Tuning a minibinder against an Actinoplanes dioxygenase domain

The target is an intradiol ring-cleavage dioxygenase domain-containing protein from Actinoplanes, and the sequence here may be just one domain of it. The site is a largely hydrophobic surface of loops, short helices and strands, with tryptophans and prolines prominent. The binder is a helical miniprotein of 63 residues.

Target sequence: MNRENVPLTVKLRLMSANSGRPVPGYRVNLWHCDRASGGEQTSDTSGWVAFPSAFPGESAGHWPHMHFEVYRDSRAVHAAQLVLPGDGRHAAPMSLAADTCFAGGWPLEIPSMTGDPNRGLVATRTVDL

Starting binder: MTAEERFERLREVLGLSAKQLPRFLERYKDISKSPLYKDMLKQLIGEENAKILEEAYKDYKAQ

A model of the two together, with the target as the first chain:
């Protein structure tokens, strides 16, 4: 049981930029650089994927962020990141600029955050494909 | 500083194009409601630029 890390659910909604409709049936692979959280999920009929996770561990020396890729069949069609704030319980995050795993670009990769550290946080982002 | 000077400073500090800055400012509406994000922003861009962001957001809303 991981009571040191704040629970985090990551929810992504895949939307078609061309049609404006949800995109079902695409695979999403999501991971953190230390591989402590993440996985693979397929979007549902409303375009949603959800990953039960935990806030990336502060001991990993990384600013809390996650990577994801979206696949249509075997082809990667989108790649991006989620840049997270602090979890509300632990020391201020380390410098993002010093994080060698971070691919750059943060202002547009910030998800909406809801919930609280005691009940768990939910990070939500719409992904236009 | 004028409003345009603040927008230009933020584009440089955030690494955003002229088209990208309005997208960030729309997101800032929700971001600014959380103390966690305010602390994150101060850490990432510094207190001076965080104040410039607050003023630029006021200018942006007035448009």
């Amino acid at each position: 049981m991981n009571r040191e890390n704040v629970p985090l659910t990551v929810k992504l909604r895949l939307m078609s930029a061309n049609s404006g409709r949800p995109v079902p049936g695409y695979r999403v692979n999501l991971w953190h650089c230390d591989r402590a959280s993440g996985g693979e999920q397929t979007s549902d009929t409303s375009g949603w994927v959800a990953f039960p996770s935990a806030f990336p561990g502060e001991s990993a020396g990384h600013w809390p962020h996650m990577h994801f890729e979206v696949y249509r069949d075997s082809r990667a069609v989108h790649a991006a990141q989620l840049v997270l704030p602090g979890d509300g319980r632990h020391a201020a995050p380390m410098s993002l600029a010093a994080d060698t795993c971070f691919a750059g670009g943060w202002p547009l990769e910030i998800p909406s955050m809801t919930g609280d550290p005691n009940r768990g946080l939910v990070a939500t982002r719409t992904v236009d494909l | 500083m004028t409003a345009e000077e603040r927008f230009e400073r933020l584009r440089e500090v955030l690494g955003l194009s002229a088209k990208q800055l309005p997208r960030f400012l729309e997101r800032y509406k929700d971001i600014s409601k959380s103390p966690l994000y305010k602390d994150m922003l101060k850490q990432l861009i510094g207190e001076e630029n965080a104040k410039i962001l607050e003023e630029a957001y006021k200018d942006y809303k007035a448009q």

Every structure and every effect on binding here is computed, not measured.

At the outset, the binder's first two helices and their connecting loop lie against the target's Trp106, Pro107, Leu108 and Ile110. Its third helix reaches the target's Trp63, Pro85, Trp106 and their neighbors. Each candidate makes one or two swaps in the best binder so far, the incumbent, and is judged against it.

The first candidate swaps Leu36 to Lys in helix 3, where the leucine rests on the target's Pro85. Compared with the incumbent, it shows a predicted loss of affinity. No reliable bound arrangement emerges, possibly because a charged amine is a poor partner for a nonpolar proline ring.

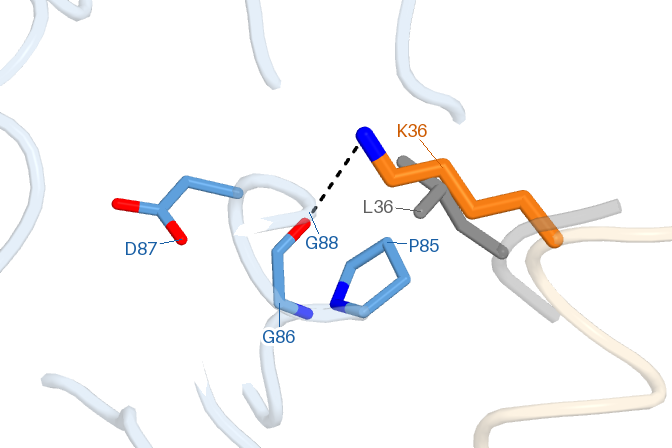
Leu36 to Lys near target Pro85, Gly86 and Asp87, with the old side chain gray, the new one orange and target residues blue. Throughout, dashed lines are the polar contacts of just the one model drawn; the text counts only contacts that most of the models share.

Next come Leu14 to Gln and Ile31 to Pro. Leu14, in helix 1, touches the target's Trp106 and Pro107, while Ile31, in helix 2, touches its Ile110. Under these swaps, predicted binding is worse, and the binder's placement becomes uncertain. Glutamine makes a greasy contact polar and proline can disrupt a helix, so either could be responsible.

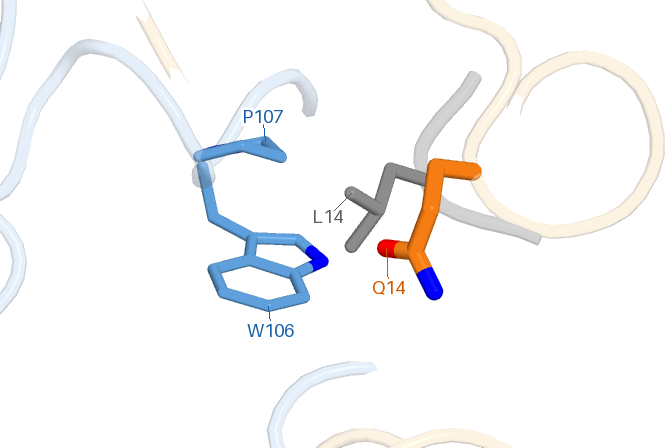
Leu14 to Gln beside target Trp106 and Pro107.

Ala50 to Val changes a helix 4 residue with no consistent target contact. From what the model says, it likely has no real effect on binding. Valine also stays clear of the target, and although the binder's Leu36 picks up target Leu121, the incumbent stays.

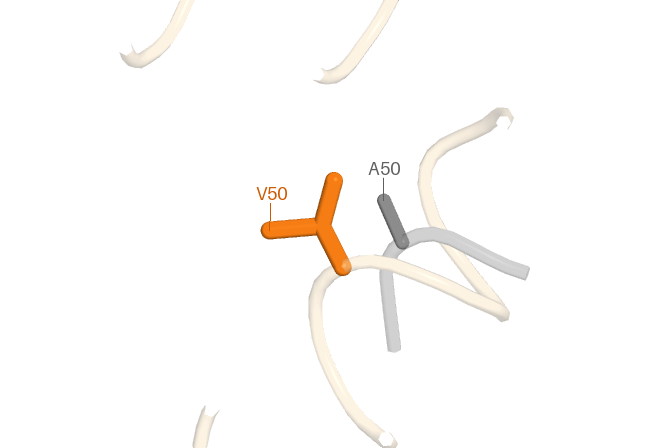
Ala50 to Val, with no target residue near enough to draw.

Leu10 to Met alters a helix 1 position that also lacks a lasting contact. Predicted binding remains comparable, so the swap is not kept. Again the binder's Leu36 gains target Leu121, while the methionine seems simply to be a tolerated replacement away from the interface.

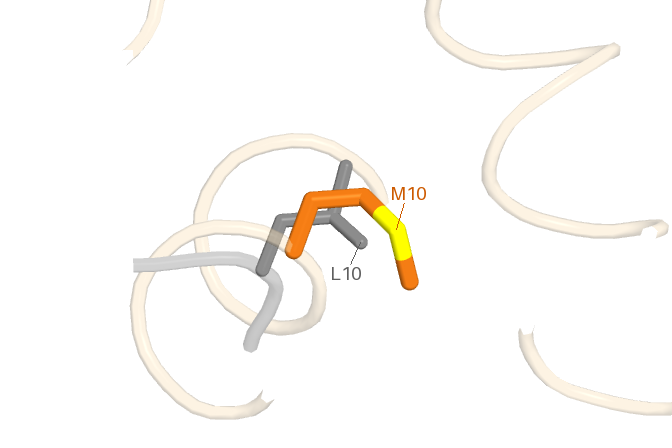
Leu10 to Met, with no target residue in range.

The next candidate pairs Phe24 to Val with Met40 to Trp. Phe24, in helix 2, sits on the target's Pro107, and Met40, in helix 3, lies among its Trp63, Pro85, Trp106 and Ile110. With both in the binder, predicted affinity falls, and the model cannot settle on a complex. Valine may leave a gap, or tryptophan may overcrowd a spot that suits flexible methionine.

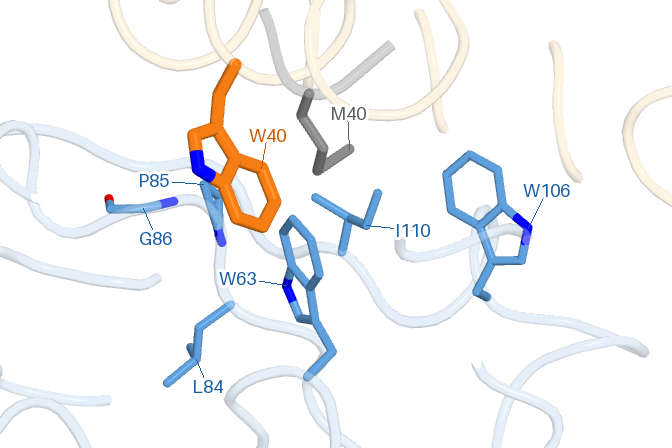
Met40 to Trp among target Trp63, Pro85, Trp106 and Ile110.

Now take Phe24 to Met with Leu36 to Phe, replacing residues that touch the target's Pro107 and Pro85 respectively. Against the incumbent, this binder shows a predicted gain in affinity, and both swaps carry forward. Met24 keeps its proline contact, while Phe36 meets the target's Met113, Thr114 and Leu121. The binder's Gly15 and Leu16 also engage target Gly105, the former by a backbone hydrogen bond, though Met40 leaves target Pro85. The ring's wider reach is a plausible explanation, but neither swap is tested alone.

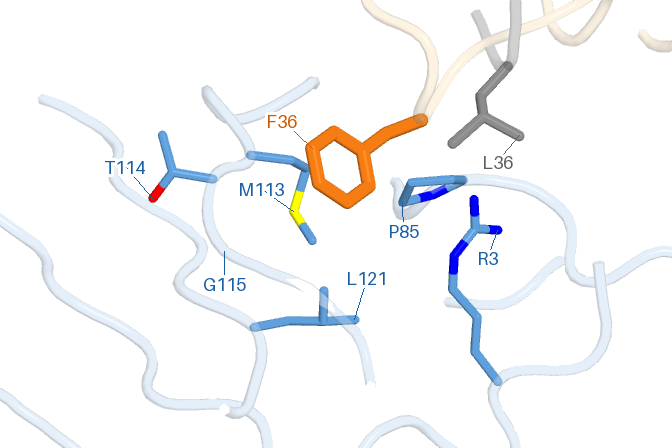
Leu36 to Phe with target Pro85, Met113, Thr114 and Leu121.

Leu44 to Met changes a helix 3 residue lying against the target's Trp63 and Trp106. Under this swap, predicted binding is far worse, with no dependable docking. Both side chains are hydrophobic, which suggests that leucine's compact, branched shape matters against these rings.

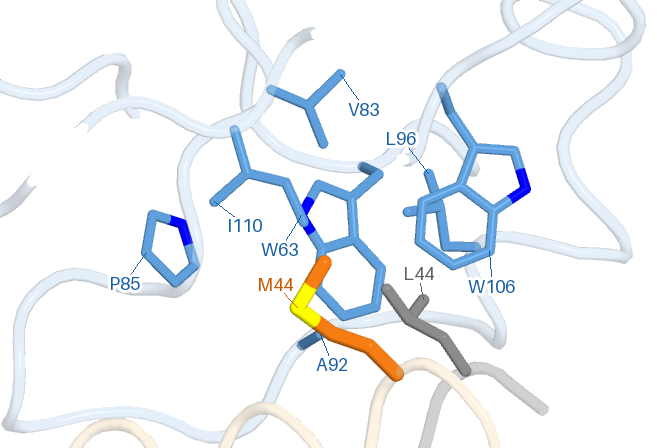
Leu44 to Met near target Trp63, Leu96 and Trp106.

Pro35 to Glu sits at the start of helix 3, where the proline makes no regular target contact. According to the model, it likely diminishes binding greatly, and the bound position is unresolved. Contacts don't explain this, but proline's rigid backbone may help set up the helix that carries so much of the interface.

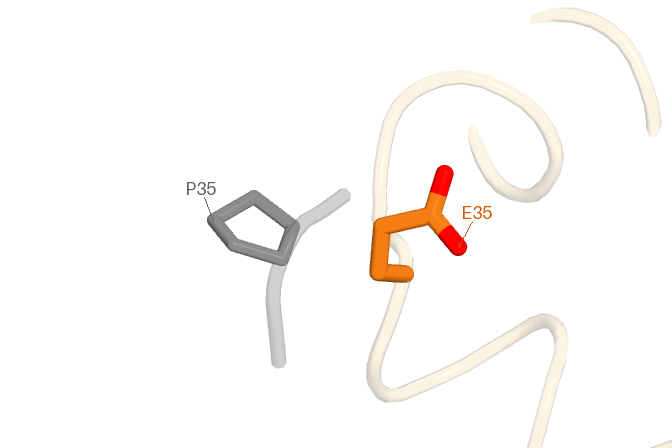
Pro35 to Glu, with no target residue close enough to show.

Another candidate combines Gln20 to Gly and Pro35 to Lys. Gln20, in helix 2, leans on the target's Leu108, while Pro35 has no steady partner. Predicted binding deteriorates sharply, leaving no trustworthy complex. Glycine removes a contact and tends to loosen helices, and the proline is gone again, so both could contribute.

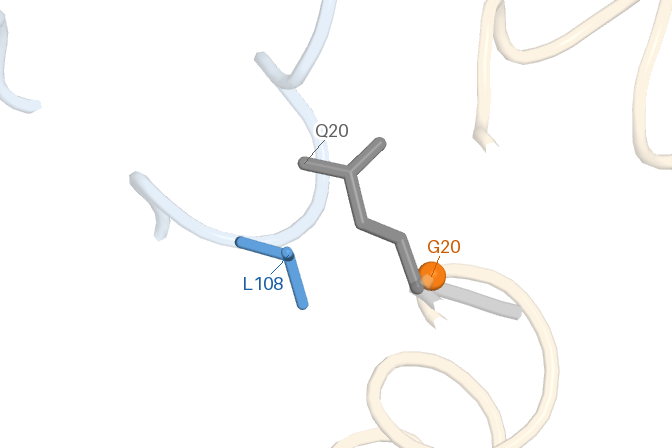
Gln20 to Gly beside target Leu108.

Gly15 to Ala comes with Leu44 to Phe. The loop glycine shares a backbone hydrogen bond with the target's Gly105, and Leu44 touches its Trp63 and Trp106. When you put these in, predicted affinity falls steeply and the model finds no convincing fit. Alanine may strain the turn, or phenylalanine may be too bulky beside the tryptophans.

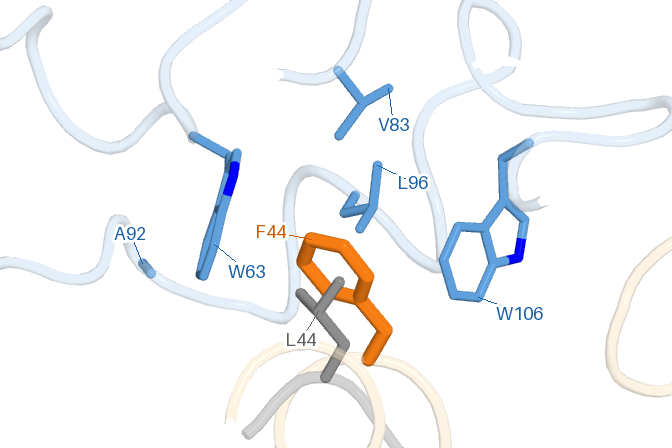
Leu44 to Phe near target Trp63, Leu96 and Trp106.

Then there is Arg23 to Ser with Phe36 to Leu. Arg23, in helix 2, lies on the target's Leu108, and Phe36 contacts its Met113, Thr114 and Leu121. Relative to the incumbent, the pair shows a large predicted loss of affinity, without a well-defined binding mode. Both swaps shrink a contacting side chain, so lost surface coverage is a reasonable guess.

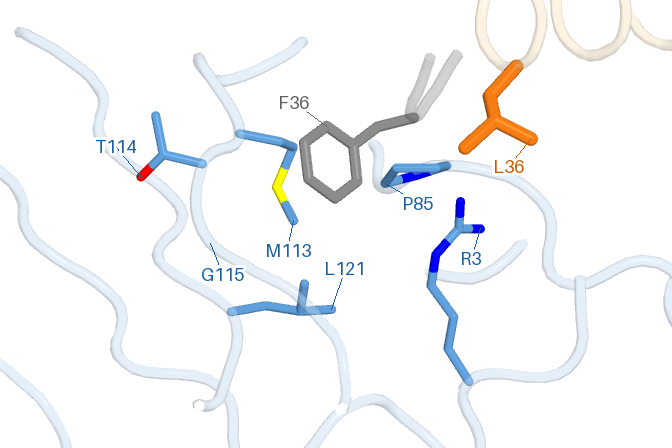
Phe36 to Leu with target Pro85, Met113, Thr114 and Leu121.

Pro35 to Lys appears again, now with Leu41 to Trp. The proline has no stable contact, while Leu41, in helix 3, rests against the target's Trp106. Under this combination, predicted binding is much worse and the docking is unreliable. The new tryptophan may not fit, but losing the proline could be enough, given what glutamate does there alone.

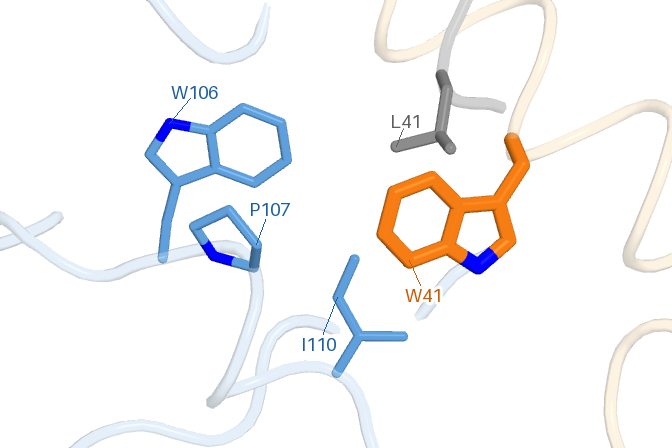
Leu41 to Trp beside target Trp106, Pro107 and Ile110.

Tyr37 to Asn replaces a helix 3 ring that touches the target's Pro85, Ile110 and Met113 and hydrogen bonds to the backbone of its Pro111. From what the model says, this likely enhances binding greatly, making it the new incumbent. Asparagine gives up the ring's contacts but keeps the Pro111 bond.

The surroundings rearrange too. The binder's Gln20 bonds to the target's Gly104 backbone, Asp30 bonds to target Ser112, and Ser34 meets target Met113. Meanwhile the binder's Gly15 loses its backbone bond, and Phe36 leaves target Met113 and Thr114. Perhaps the shorter side chain lets the binder seat more snugly while still satisfying the target's backbone.

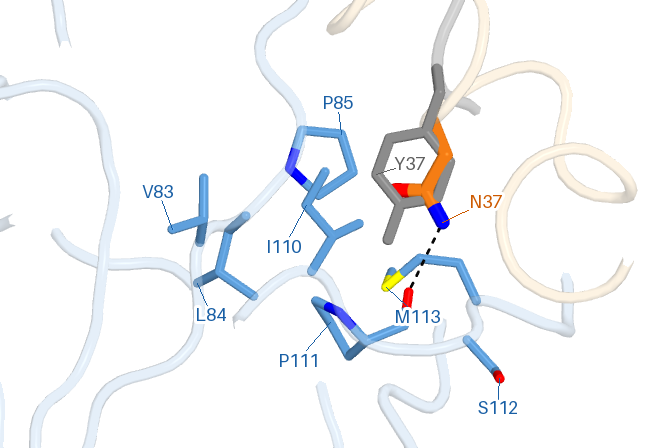
Tyr37 to Asn with target Pro85, Ile110, Pro111 and Met113.

The following candidate carries Asp30 to Gln and Phe36 to Ile. Asp30, in helix 2, bonds to the target's Ser112, and Phe36 now touches its Met1, Pro85, Pro117 and Leu121. Predicted binding deteriorates. Gln30 finds no steady partner, and Ile36 moves to target Met113 and Thr114. The binder's Arg27 takes over bonding to target Ser112 and Ser34 bonds to the target's Met113 backbone, but its contacts with target Gly104 and Gly105 go. The new bonds apparently fail to cover the losses.

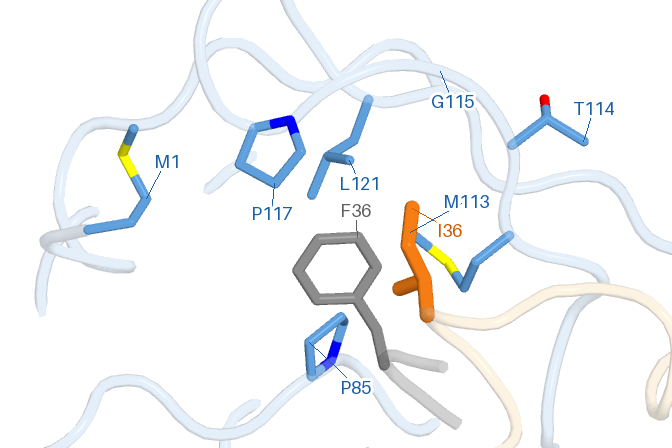
Phe36 to Ile with target Met1, Pro85, Met113, Thr114, Pro117 and Leu121.

Leu16 to Lys is paired with Phe36 to Lys. Leu16, in the first loop, touches the target's Gly105 and Pro107, and Phe36 covers the patch around its Pro85 and Leu121. With both lysines in place, predicted affinity falls a long way, and no credible pose remains. Charge at nonpolar contacts is the likely trouble, consistent with the earlier lysine at position 36.

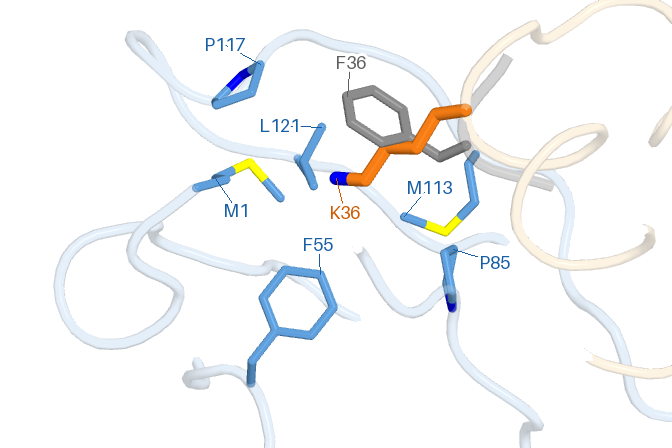
Phe36 to Lys near target Met1, Pro85, Pro117 and Leu121.

Lys38 to Ile changes a helix 3 residue with no persistent target contact. Compared with the incumbent, it shows essentially no change in predicted affinity and is not adopted. Isoleucine finds nothing to touch either, which probably explains the result, although the binder's Gln20 loses its bond to target Gly104.

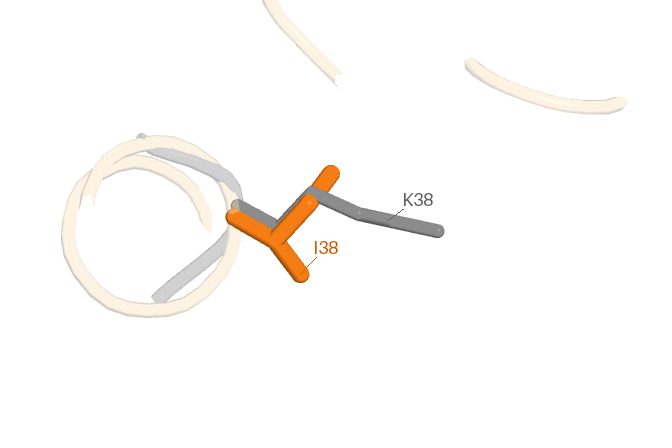
Lys38 to Ile, with no target residue nearby to draw.

Arg23 to Glu comes together with Leu44 to Met. Arg23 rests on the target's Leu108, and Leu44 now contacts its Trp63, Leu96 and Trp106. Under these swaps, predicted binding is far worse, and the model cannot place the binder with confidence. Methionine alone does similar damage in an earlier incumbent, so this says little about the charge reversal.

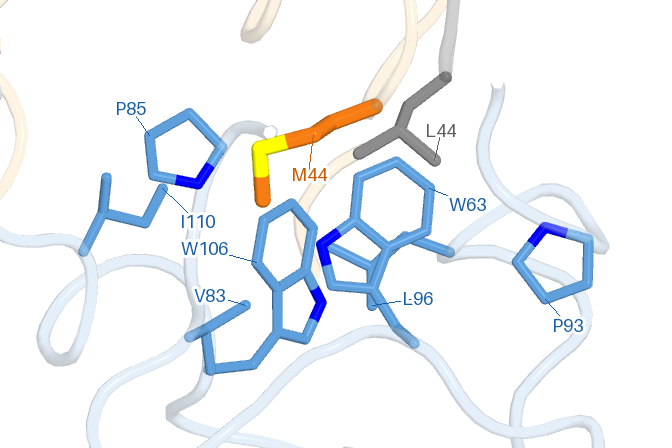
Leu44 to Met with target Trp63, Pro85, Leu96 and Trp106.

Arg23 to Tyr and Asp30 to His both sit in helix 2, where the arginine touches the target's Leu108 and the aspartate bonds to its Ser112. The model says the pair likely diminishes binding. Tyr23 keeps the leucine contact, joined by the binder's Leu16, but His30 only grazes the serine and Gln20 loses its bond to target Gly104. Weaker polar pairing may be the cost, though the swaps can't be separated.

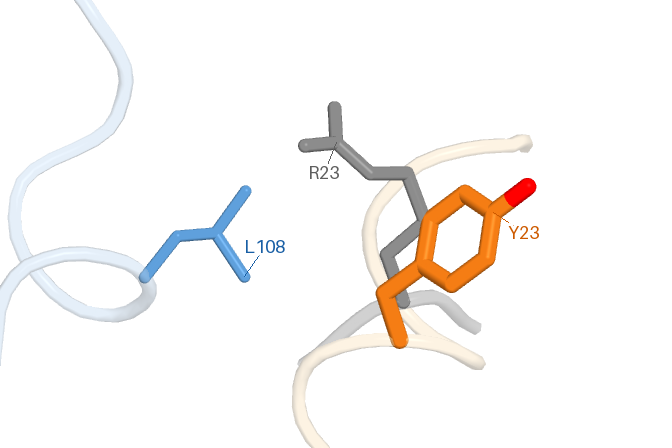
Arg23 to Tyr beside target Leu108.

Met24 to Phe restores the original residue against the target's Pro107, alongside Gln43 to Ile in helix 3, where the glutamine touches target Trp63. Predicted binding improves, and both swaps are kept. Phe24 stays on the proline, and Ile43 contacts the target's Asp87 as well as Trp63. Better nonpolar contact from either swap could explain the gain. It comes despite the binder losing Leu14's backbone bond to target Trp106 and Asp30's bond to target Ser112, so neither looks essential.

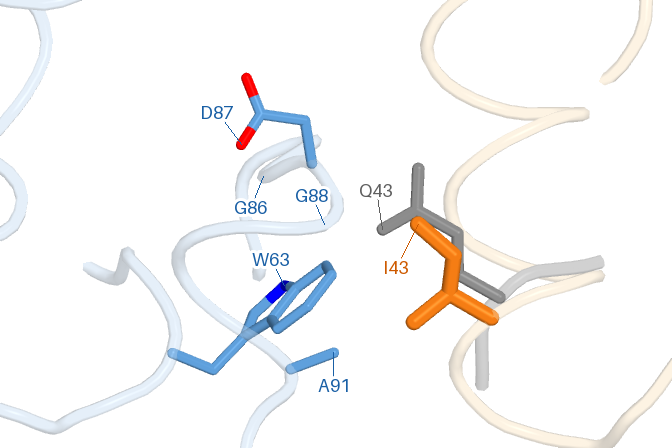
Gln43 to Ile with target Trp63, Gly86 and Asp87.

That candidate is the best overall, with a confidently modelled interface and far better predicted binding than the start. Its net changes are Leu36 to Phe, Tyr37 to Asn and Gln43 to Ile.

Final binder: MTAEERFERLREVLGLSAKQLPRFLERYKDISKSPFNKDMLKILIGEENAKILEEAYKDYKAQ

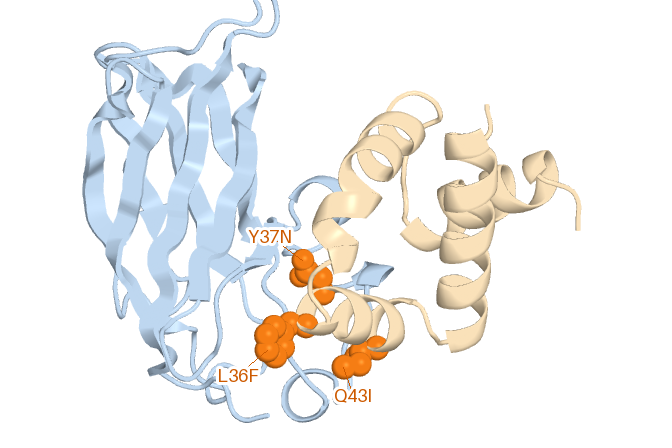
The whole final complex, target pale blue and binder pale orange, with side chains that differ from the start as orange spheres.

The predictions favor a binder whose helix 3 lays well-fitted hydrophobic side chains across the site. That means Phe36 against the target's Pro85, Pro117 and Leu121, Met40 and Ile43 at its Trp63, Leu41 and Ile45 at its Trp106, and Leu44 touching both tryptophans. At binder position 37 they prefer a small polar residue bonding to the target's Pro111 backbone, the one gain traced to a single swap.

On the other flank, the favored binder keeps nonpolar Leu14, Leu16 and Phe24 around the target's Pro107, the long side chains of Gln20 and Arg23 over its Leu108, and Arg27 and Ile31 at its Ile110, the arginine bonding to the backbone. Much of that evidence comes from paired swaps or unchanged positions, so it is less certain.

The clearest things to avoid in the binder are lysine at 36, methionine at 44 and replacing Pro35, even though that proline has no steady target contact. The swaps tried away from the interface at 10, 38 and 50 bring no predicted benefit.